Scientist: The target is a DUF3343 domain-containing protein from Heliomicrobium: MITFLSPQEAMAAEDRLKAETICCLVVPTPRELGEGCGLSIRIFPGDVERCRGVLGKGSIKARFYAWNGQTAHWREIFGEKPLHLLPGREKC
The starting antibody Fv, numbered sequentially along each chain, is: VH: EVQLVESGPGLVQPSQSLSITCTVSGFSLSDYAVHWVRQSPGKGLEWLGVILSLGFTFYNAAFISRLSITKDNSKSQVFFKMNSLQPNDTAVYYCDRPSKGGFYIEYWGQGTLVTVSA VL: DVLMTQSPLSLPVSLGDQASISCRSSQTLELSNGSSAVEWYLQKPGQSPKLLIYKASNRAYGVPDRFSGSGSGTDFTLKISRVEAEDLGVYYCFQTFQFPLTFGGGTKLEIK

Structure prediction before any mutation:
Amino acid sequence: MITFLSPQEAMAAEDRLKAETICCLVVPTPRELGEGCGLSIRIFPGDVERCRGVLGKGSIKARFYAWNGQTAHWREIFGEKPLHLLPGREKC
Amino acid sequence: EVQLVESGPGLVQPSQSLSITCTVSGFSLSDYAVHWVRQSPGKGLEWLGVILSLGFTFYNAAFISRLSITKDNSKSQVFFKMNSLQPNDTAVYYCDRPSKGGFYIEYWGQGTLVTVSA
Amino acid sequence: DVLMTQSPLSLPVSLGDQASISCRSSQTLELSNGSSAVEWYLQKPGQSPKLLIYKASNRAYGVPDRFSGSGSGTDFTLKISRVEAEDLGVYYCFQTFQFPLTFGGGTKLEIK
């Protein structure tokens, strides 16, 4: 699930994702993820990184959530943190 | 060419229901949302609601208790129904197509005047 | 709800003058990329509204370059550099930032 600040940004994001042939659906924002009426995008889990790259290129700030079937809750995937302070290096 | 044409009853008696059919051409309802907007002398332009390409609807809270928007993609038609009309519901009613990459209205229907008798 | 306040309500001008129309929102309309979710429409007498400007500053297809939009945050302006007779009508601002979508009250451009 991808959430946005505005319905306008959700529609712009859909247009960009479809231009890259990514399967996506514009849906009402789940109540757990938003305080009011809003629009969000459902995607396949395997497309998460590709969607993040496409939306980042378009300067569309978005939050990404994965459904946890065990807890029946959405969990944010790329939560806010300082510039990845990883000891040594990451890898590739 | 993109066209939207509203067809409504013209005159409605107080407390009756309004039904308007929007017939679209030049685009598919499976690809675009359709907004509904009305214009009255007293309130100017008011956004009433939207039906999305997948059929989800969002209504202005002022109208949500008496408004229903549905569609038939195969007929290229959007159906607007509003219950319990009063004289202050007298307005020109529009169905509108937004831009594909945004939500701003790009094309307006011709509008249909609906008069609710005093 | 986002309130869109236009001024002036009526703007009499002579042909060839510059015209300036203001729209203010009750909250920021700034999107994450720095653009604003504000449109401008012109409704000529007896016609449906037509899109002039989208995202505060972009002219729609076929709109003459004498029309320009500007502003950010909560304060937006539509300018007409040289008013022509075909520019007469009522101008509306519109926000698409959040539901319900809302219009300004309109500004009537009329010739003296």

Colleague: All structures and effects here come from computation, and none from experiment.

Scientist: What does light F99->M do in CDR-L3?

Colleague: It is predicted to be very helpful. F99 rests against target P7, C37 and L39. Methionine keeps P7 and C37, while heavy F103 picks up L39. A flexible chain may fit this nonpolar patch better than a rigid ring. This becomes the baseline.

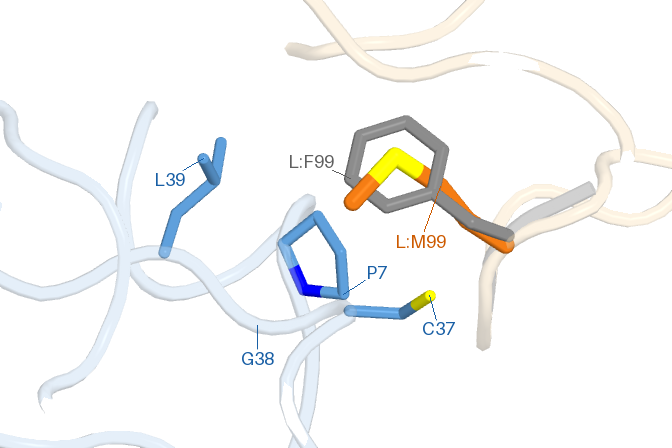
Light F99->M near P7, C37, G38 and L39, with the old side chain gray, the new one orange and target residues blue. Dashes in these pictures mark polar contacts in a single prediction; the text counts only contacts that most of the models share.

Scientist: And light F97->L, in the same loop?

Colleague: The calculation disfavors it. F97 covers target L5 and S6, with a backbone hydrogen bond to S6. Leucine only grazes S6 and P7, and heavy F58 and light M99 both lose target C37. The ring probably helps seat its neighbors, so it stays.

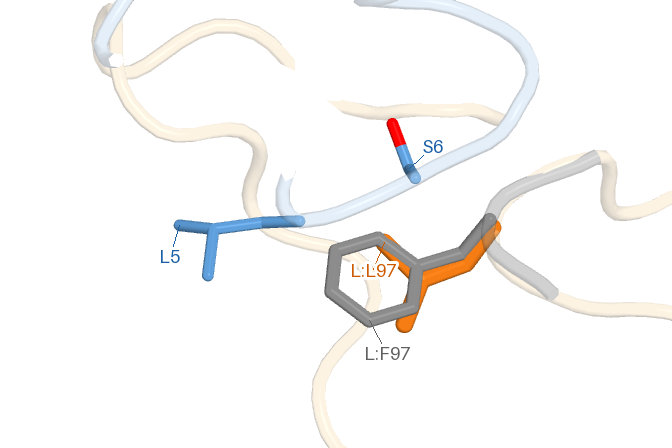
Light F97->L beside target L5 and S6.

Scientist: What about heavy G101->I, in CDR-H3?

Colleague: The predicted effect is strongly negative. Glycine makes a backbone-to-backbone hydrogen bond with A12 on a target helix. With isoleucine, no reliable binding pose emerges, perhaps because a branched side chain obstructs that close approach.

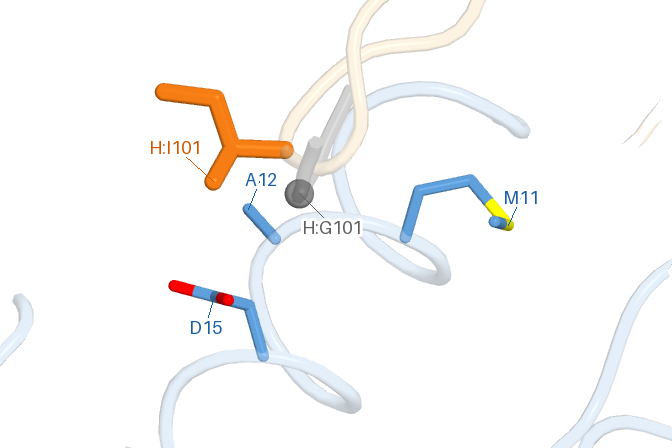
Heavy G101->I with target M11, A12 and D15.

Scientist: How does light T96->L fare in CDR-L3?

Colleague: It is heavily disfavored by the calculation. Threonine has a backbone hydrogen bond to target S6, whereas leucine merely brushes S6 and Q8. Heavy Y104 gains contact with Q8, but a greasy side chain seems poorly suited to these polar neighbors.

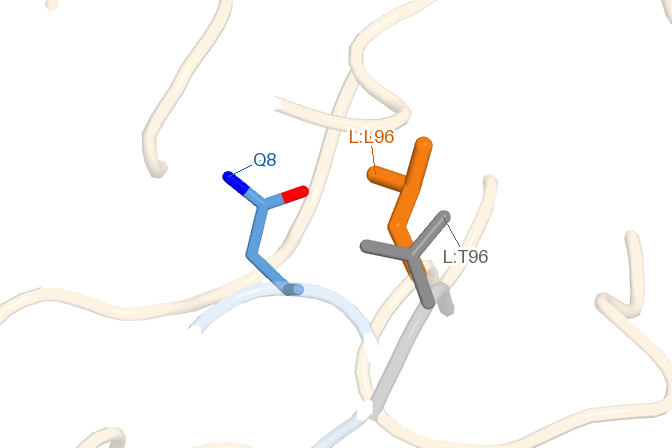
Light T96->L next to target Q8.

Scientist: Suppose the swap is heavy F56->P, in CDR-H2.

Colleague: That is predicted to be very harmful. F56 lies against V27 and P28 on a target strand, and the proline variant has no dependable pose. Losing the ring and constraining the backbone could both contribute.

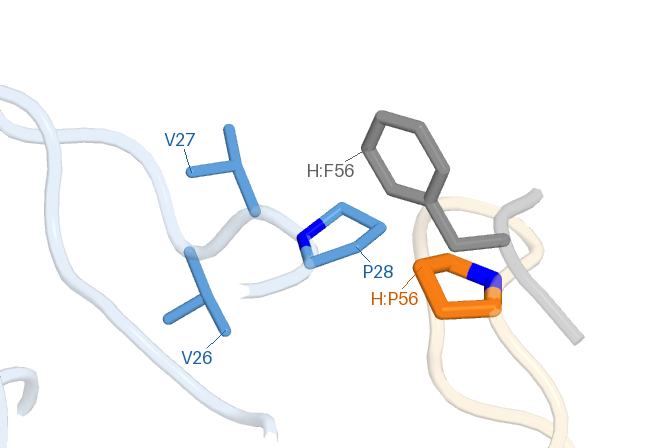
Heavy F56->P by target V26, V27 and P28.

Scientist: And heavy F56->I?

Colleague: Its predicted effect is also strongly negative. Isoleucine hardly reaches target V26 and V27, and P28 contact disappears. Heavy L54 also loses target L25, and heavy F103 loses L39. Being hydrophobic is apparently not enough.

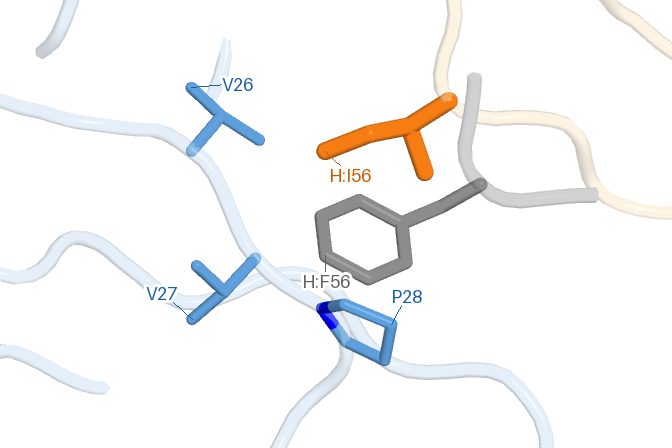
Heavy F56->I alongside target V26, V27 and P28.

Scientist: What happens with light T96->Q?

Colleague: The calculation strongly disfavors it. Threonine's arrangement at target S6 gives way to an uncertain pose. Glutamine is polar, so polarity alone does not seem to satisfy this position.

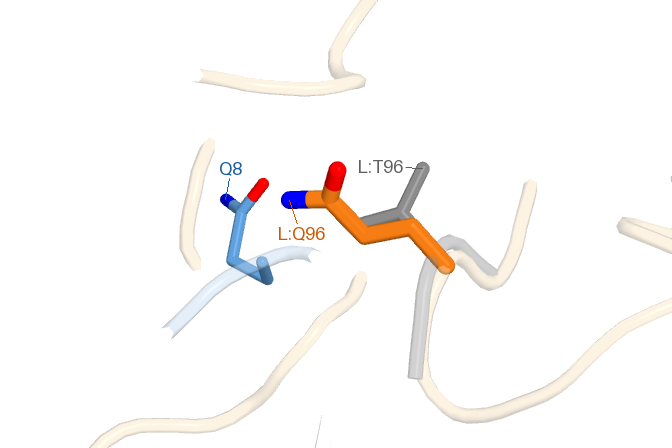
Light T96->Q, overlaid on the earlier design's pose, near target Q8.

Scientist: How about heavy F56->L?

Colleague: It is predicted to be harmful. Leucine preserves the contacts with target V27 and P28, and heavy L52 gains L39. However, heavy L54 comes off L25 and heavy F103 off L39, suggesting that the ring supports packing beyond its own site.

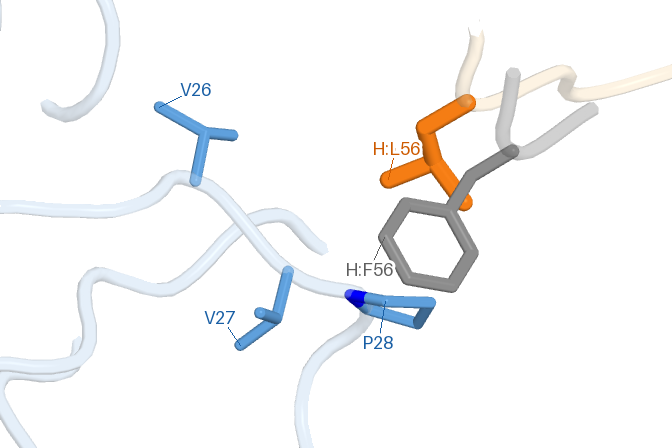
Heavy F56->L against target V26, V27 and P28.

Scientist: What comes of heavy G101->P?

Colleague: The predicted effect is negative, though milder than isoleucine's. Proline touches target D15, but the backbone bond to A12 is gone. It lacks an amide hydrogen and restricts the backbone, either of which might explain that loss.

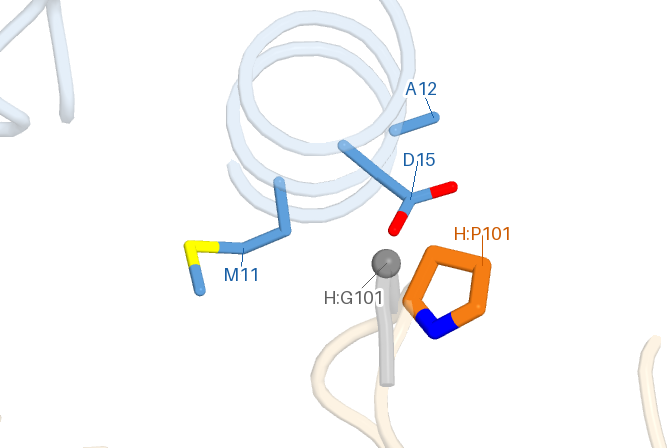
Heavy G101->P near target M11, A12 and D15.

Scientist: Moving to CDR-L1, what does light L31->F do?

Colleague: It is predicted to be highly harmful. Leucine nestles against target Q8 and E9, while phenylalanine leaves the complex without a trustworthy pose. The ring may be too bulky there.

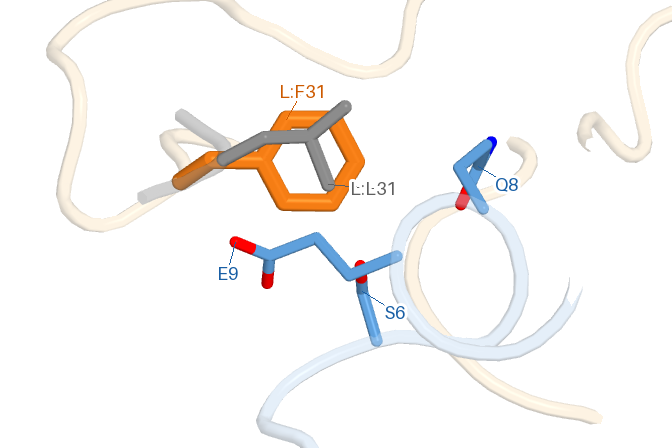
Light L31->F with target S6, Q8 and E9.

Scientist: And heavy Y104->L, in CDR-H3?

Colleague: The calculation comes out heavily against it. Tyrosine only skims target Q8, yet with leucine no convincing pose is found. That faint contact doesn't explain the result; tyrosine might support the loop's shape.

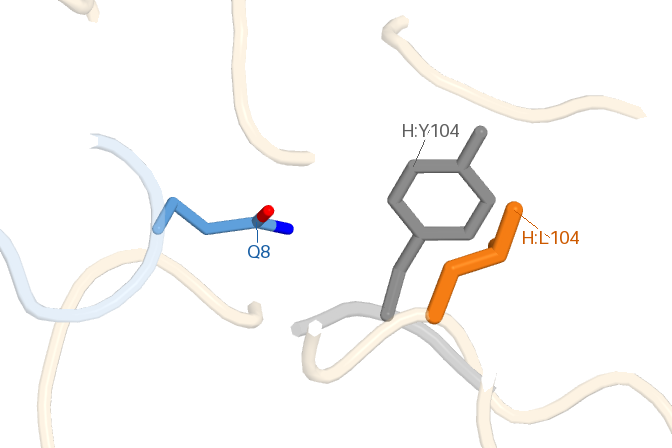
Heavy Y104->L beside target Q8.

Scientist: What does the step to heavy G101->L give?

Colleague: A strongly negative predicted effect. As with isoleucine, the pose becomes unreliable. Every replacement tried here trails glycine, consistent with its backbone needing to lie close to target A12.

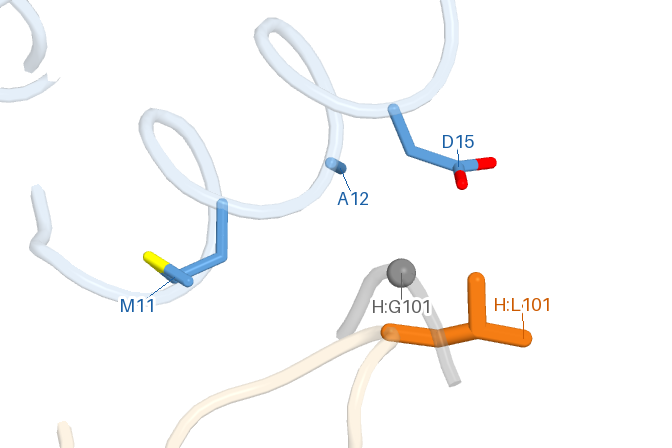
Heavy G101->L by target M11, A12 and D15.

Scientist: How does heavy A33->L fare in CDR-H1?

Colleague: The calculation favors it. Alanine has no lasting contact with the target, but leucine reaches M11, and heavy L52 gains target L39. The longer chain plausibly fills spare room beside the nonpolar methionine. It joins light M99 in the baseline.

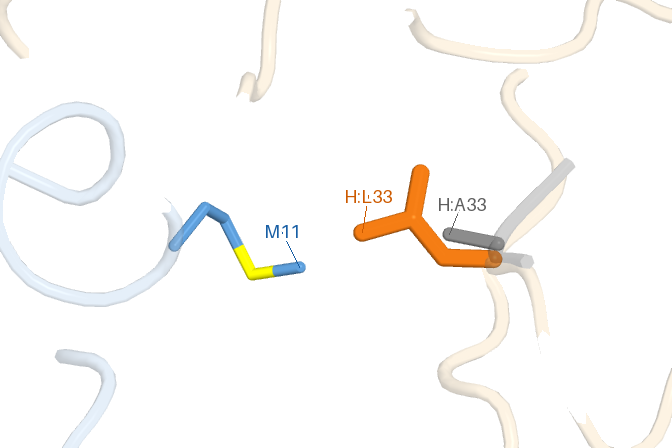
Heavy A33->L next to target M11.

Scientist: What about heavy F58->R, in CDR-H2?

Colleague: That swap is predicted to be harmful. F58 spans target P28, C37 and L39, and arginine lets go of L39. Heavy L52 gains V27 and light M99 gains G38 and L39, yet a charged group likely suits this nonpolar surface less well.

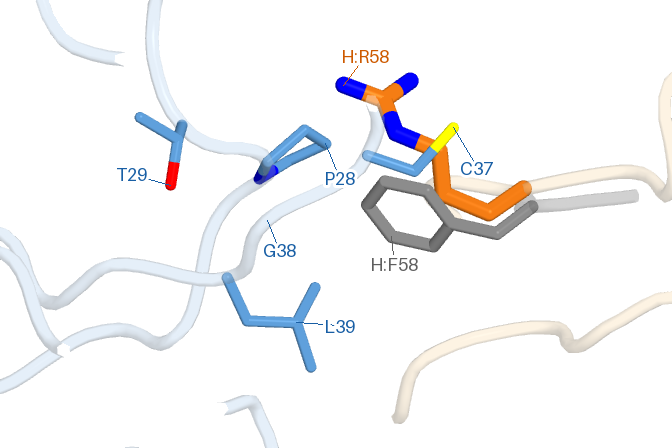
Heavy F58->R among target P28, T29, C37, G38 and L39.

Scientist: And light T96->H?

Colleague: The predicted effect is positive. In the current baseline, threonine touches and hydrogen-bonds to target Q8. Histidine keeps only the packing, while heavy G101 gains a backbone bond to Q8 and light F97 loses its bond to S6. Since leucine and glutamine fare poorly on the earlier baseline, the flat polar ring may be what fits. H96 is carried forward.

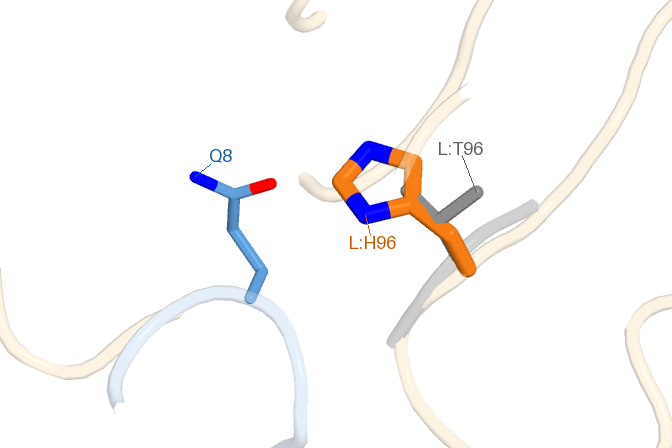
Light T96->H beside target Q8.

Scientist: What does heavy F56->L do on this baseline?

Colleague: Here it is strongly disfavored by the calculation. Leucine again holds target V27 and P28, while heavy L54 loses L25 and heavy F103 loses L39. Those are the same losses as before, so they don't explain the larger penalty.

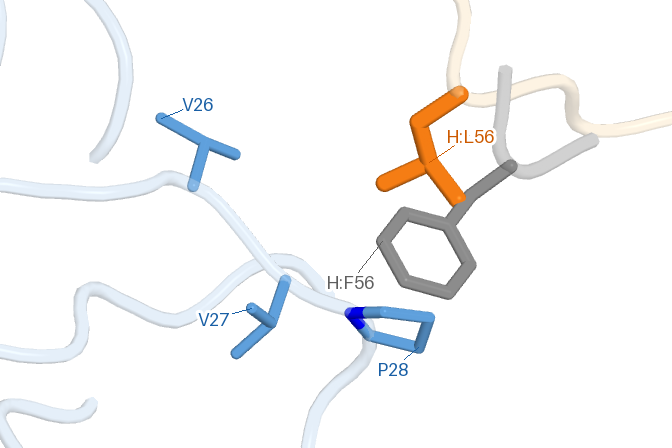
Heavy F56->L near target V26, V27 and P28.

Scientist: How about light N33->D, in CDR-L1?

Colleague: It is predicted to be harmless, with essentially no change. Similar in shape, both residues touch target S59. Light K55 gains contact with target Q8, and light H96 hydrogen-bonds to it, without a net benefit. The baseline keeps asparagine.

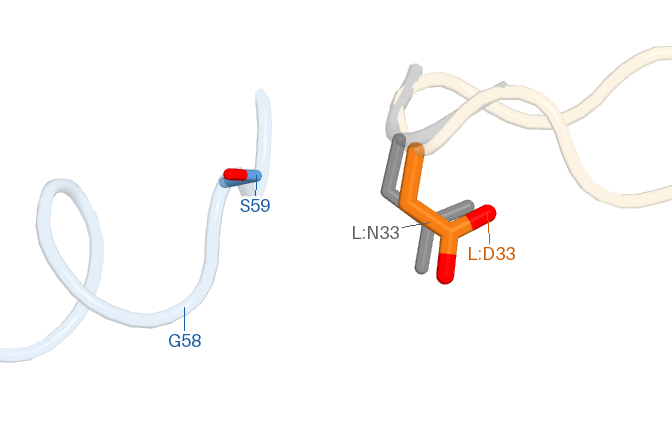
Light N33->D with target G58 and S59.

Scientist: And heavy G102->P, in CDR-H3?

Colleague: The predicted effect is sharply negative. Glycine barely meets target Q8 and M11, but proline yields no credible pose. It may distort the backbone between heavy G101 and F103, which both engage the target helix.

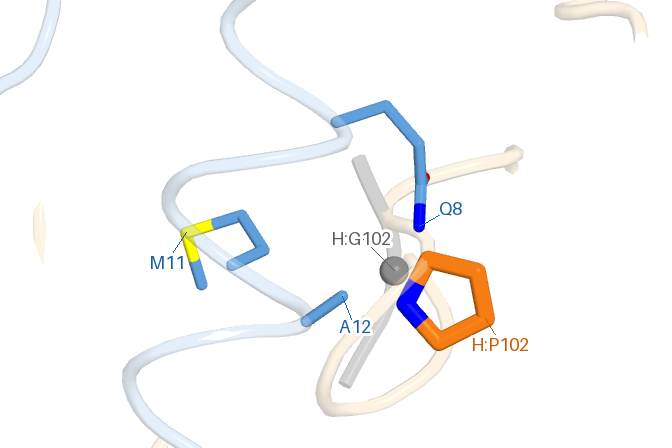
Heavy G102->P, overlaid on the earlier design's pose, near target Q8, M11 and A12.

Scientist: Which design comes out best overall?

Colleague: The one combining light F99->M, heavy A33->L and light T96->H. The calculation favors it by a wide margin over the start, and its interface is confidently predicted. Its sequence is: VH: EVQLVESGPGLVQPSQSLSITCTVSGFSLSDYLVHWVRQSPGKGLEWLGVILSLGFTFYNAAFISRLSITKDNSKSQVFFKMNSLQPNDTAVYYCDRPSKGGFYIEYWGQGTLVTVSA VL: DVLMTQSPLSLPVSLGDQASISCRSSQTLELSNGSSAVEWYLQKPGQSPKLLIYKASNRAYGVPDRFSGSGSGTDFTLKISRVEAEDLGVYYCFQHFQMPLTFGGGTKLEIK

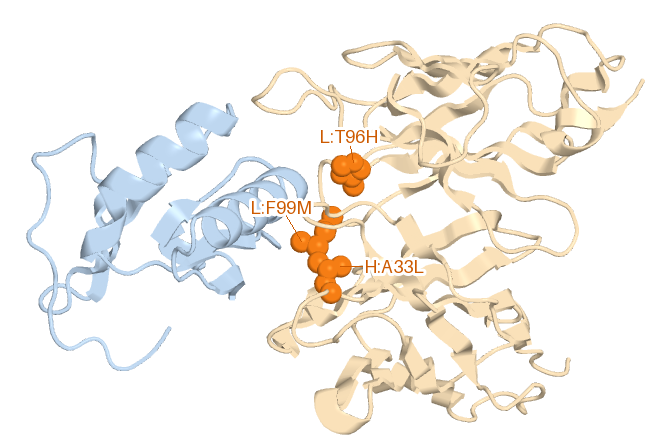
The whole final complex, with the target pale blue, the binder pale orange and side chains that differ from the start as orange spheres.

Scientist: So what does this target want from a binder?

Colleague: The predictions favor well-fitted hydrophobic side chains over its nonpolar surface: phenylalanines at heavy 56 and 58 across target V27, P28, C37 and L39, flexible light M99 at P7 and C37, and heavy L33 at M11. Light F97 is preferred at target S6. Heavy L52, L54 and F103 add packing, though no swap tests them.

Along the target helix, they favor glycines at heavy 101 and 102, tyrosine at heavy 104, and light L31 and H96 against Q8. Heavy K100's salt bridge to target D15 and light S32's hydrogen bonds to E9 and K61 supply untested polar contacts, while light 33 tolerates asparagine or aspartate.

They argue against bulk at heavy 101 or light 31, proline at either CDR-H3 glycine, leucine or glutamine at light 96, arginine at heavy 58, and giving up the rings at heavy 56, heavy 104 or light 97.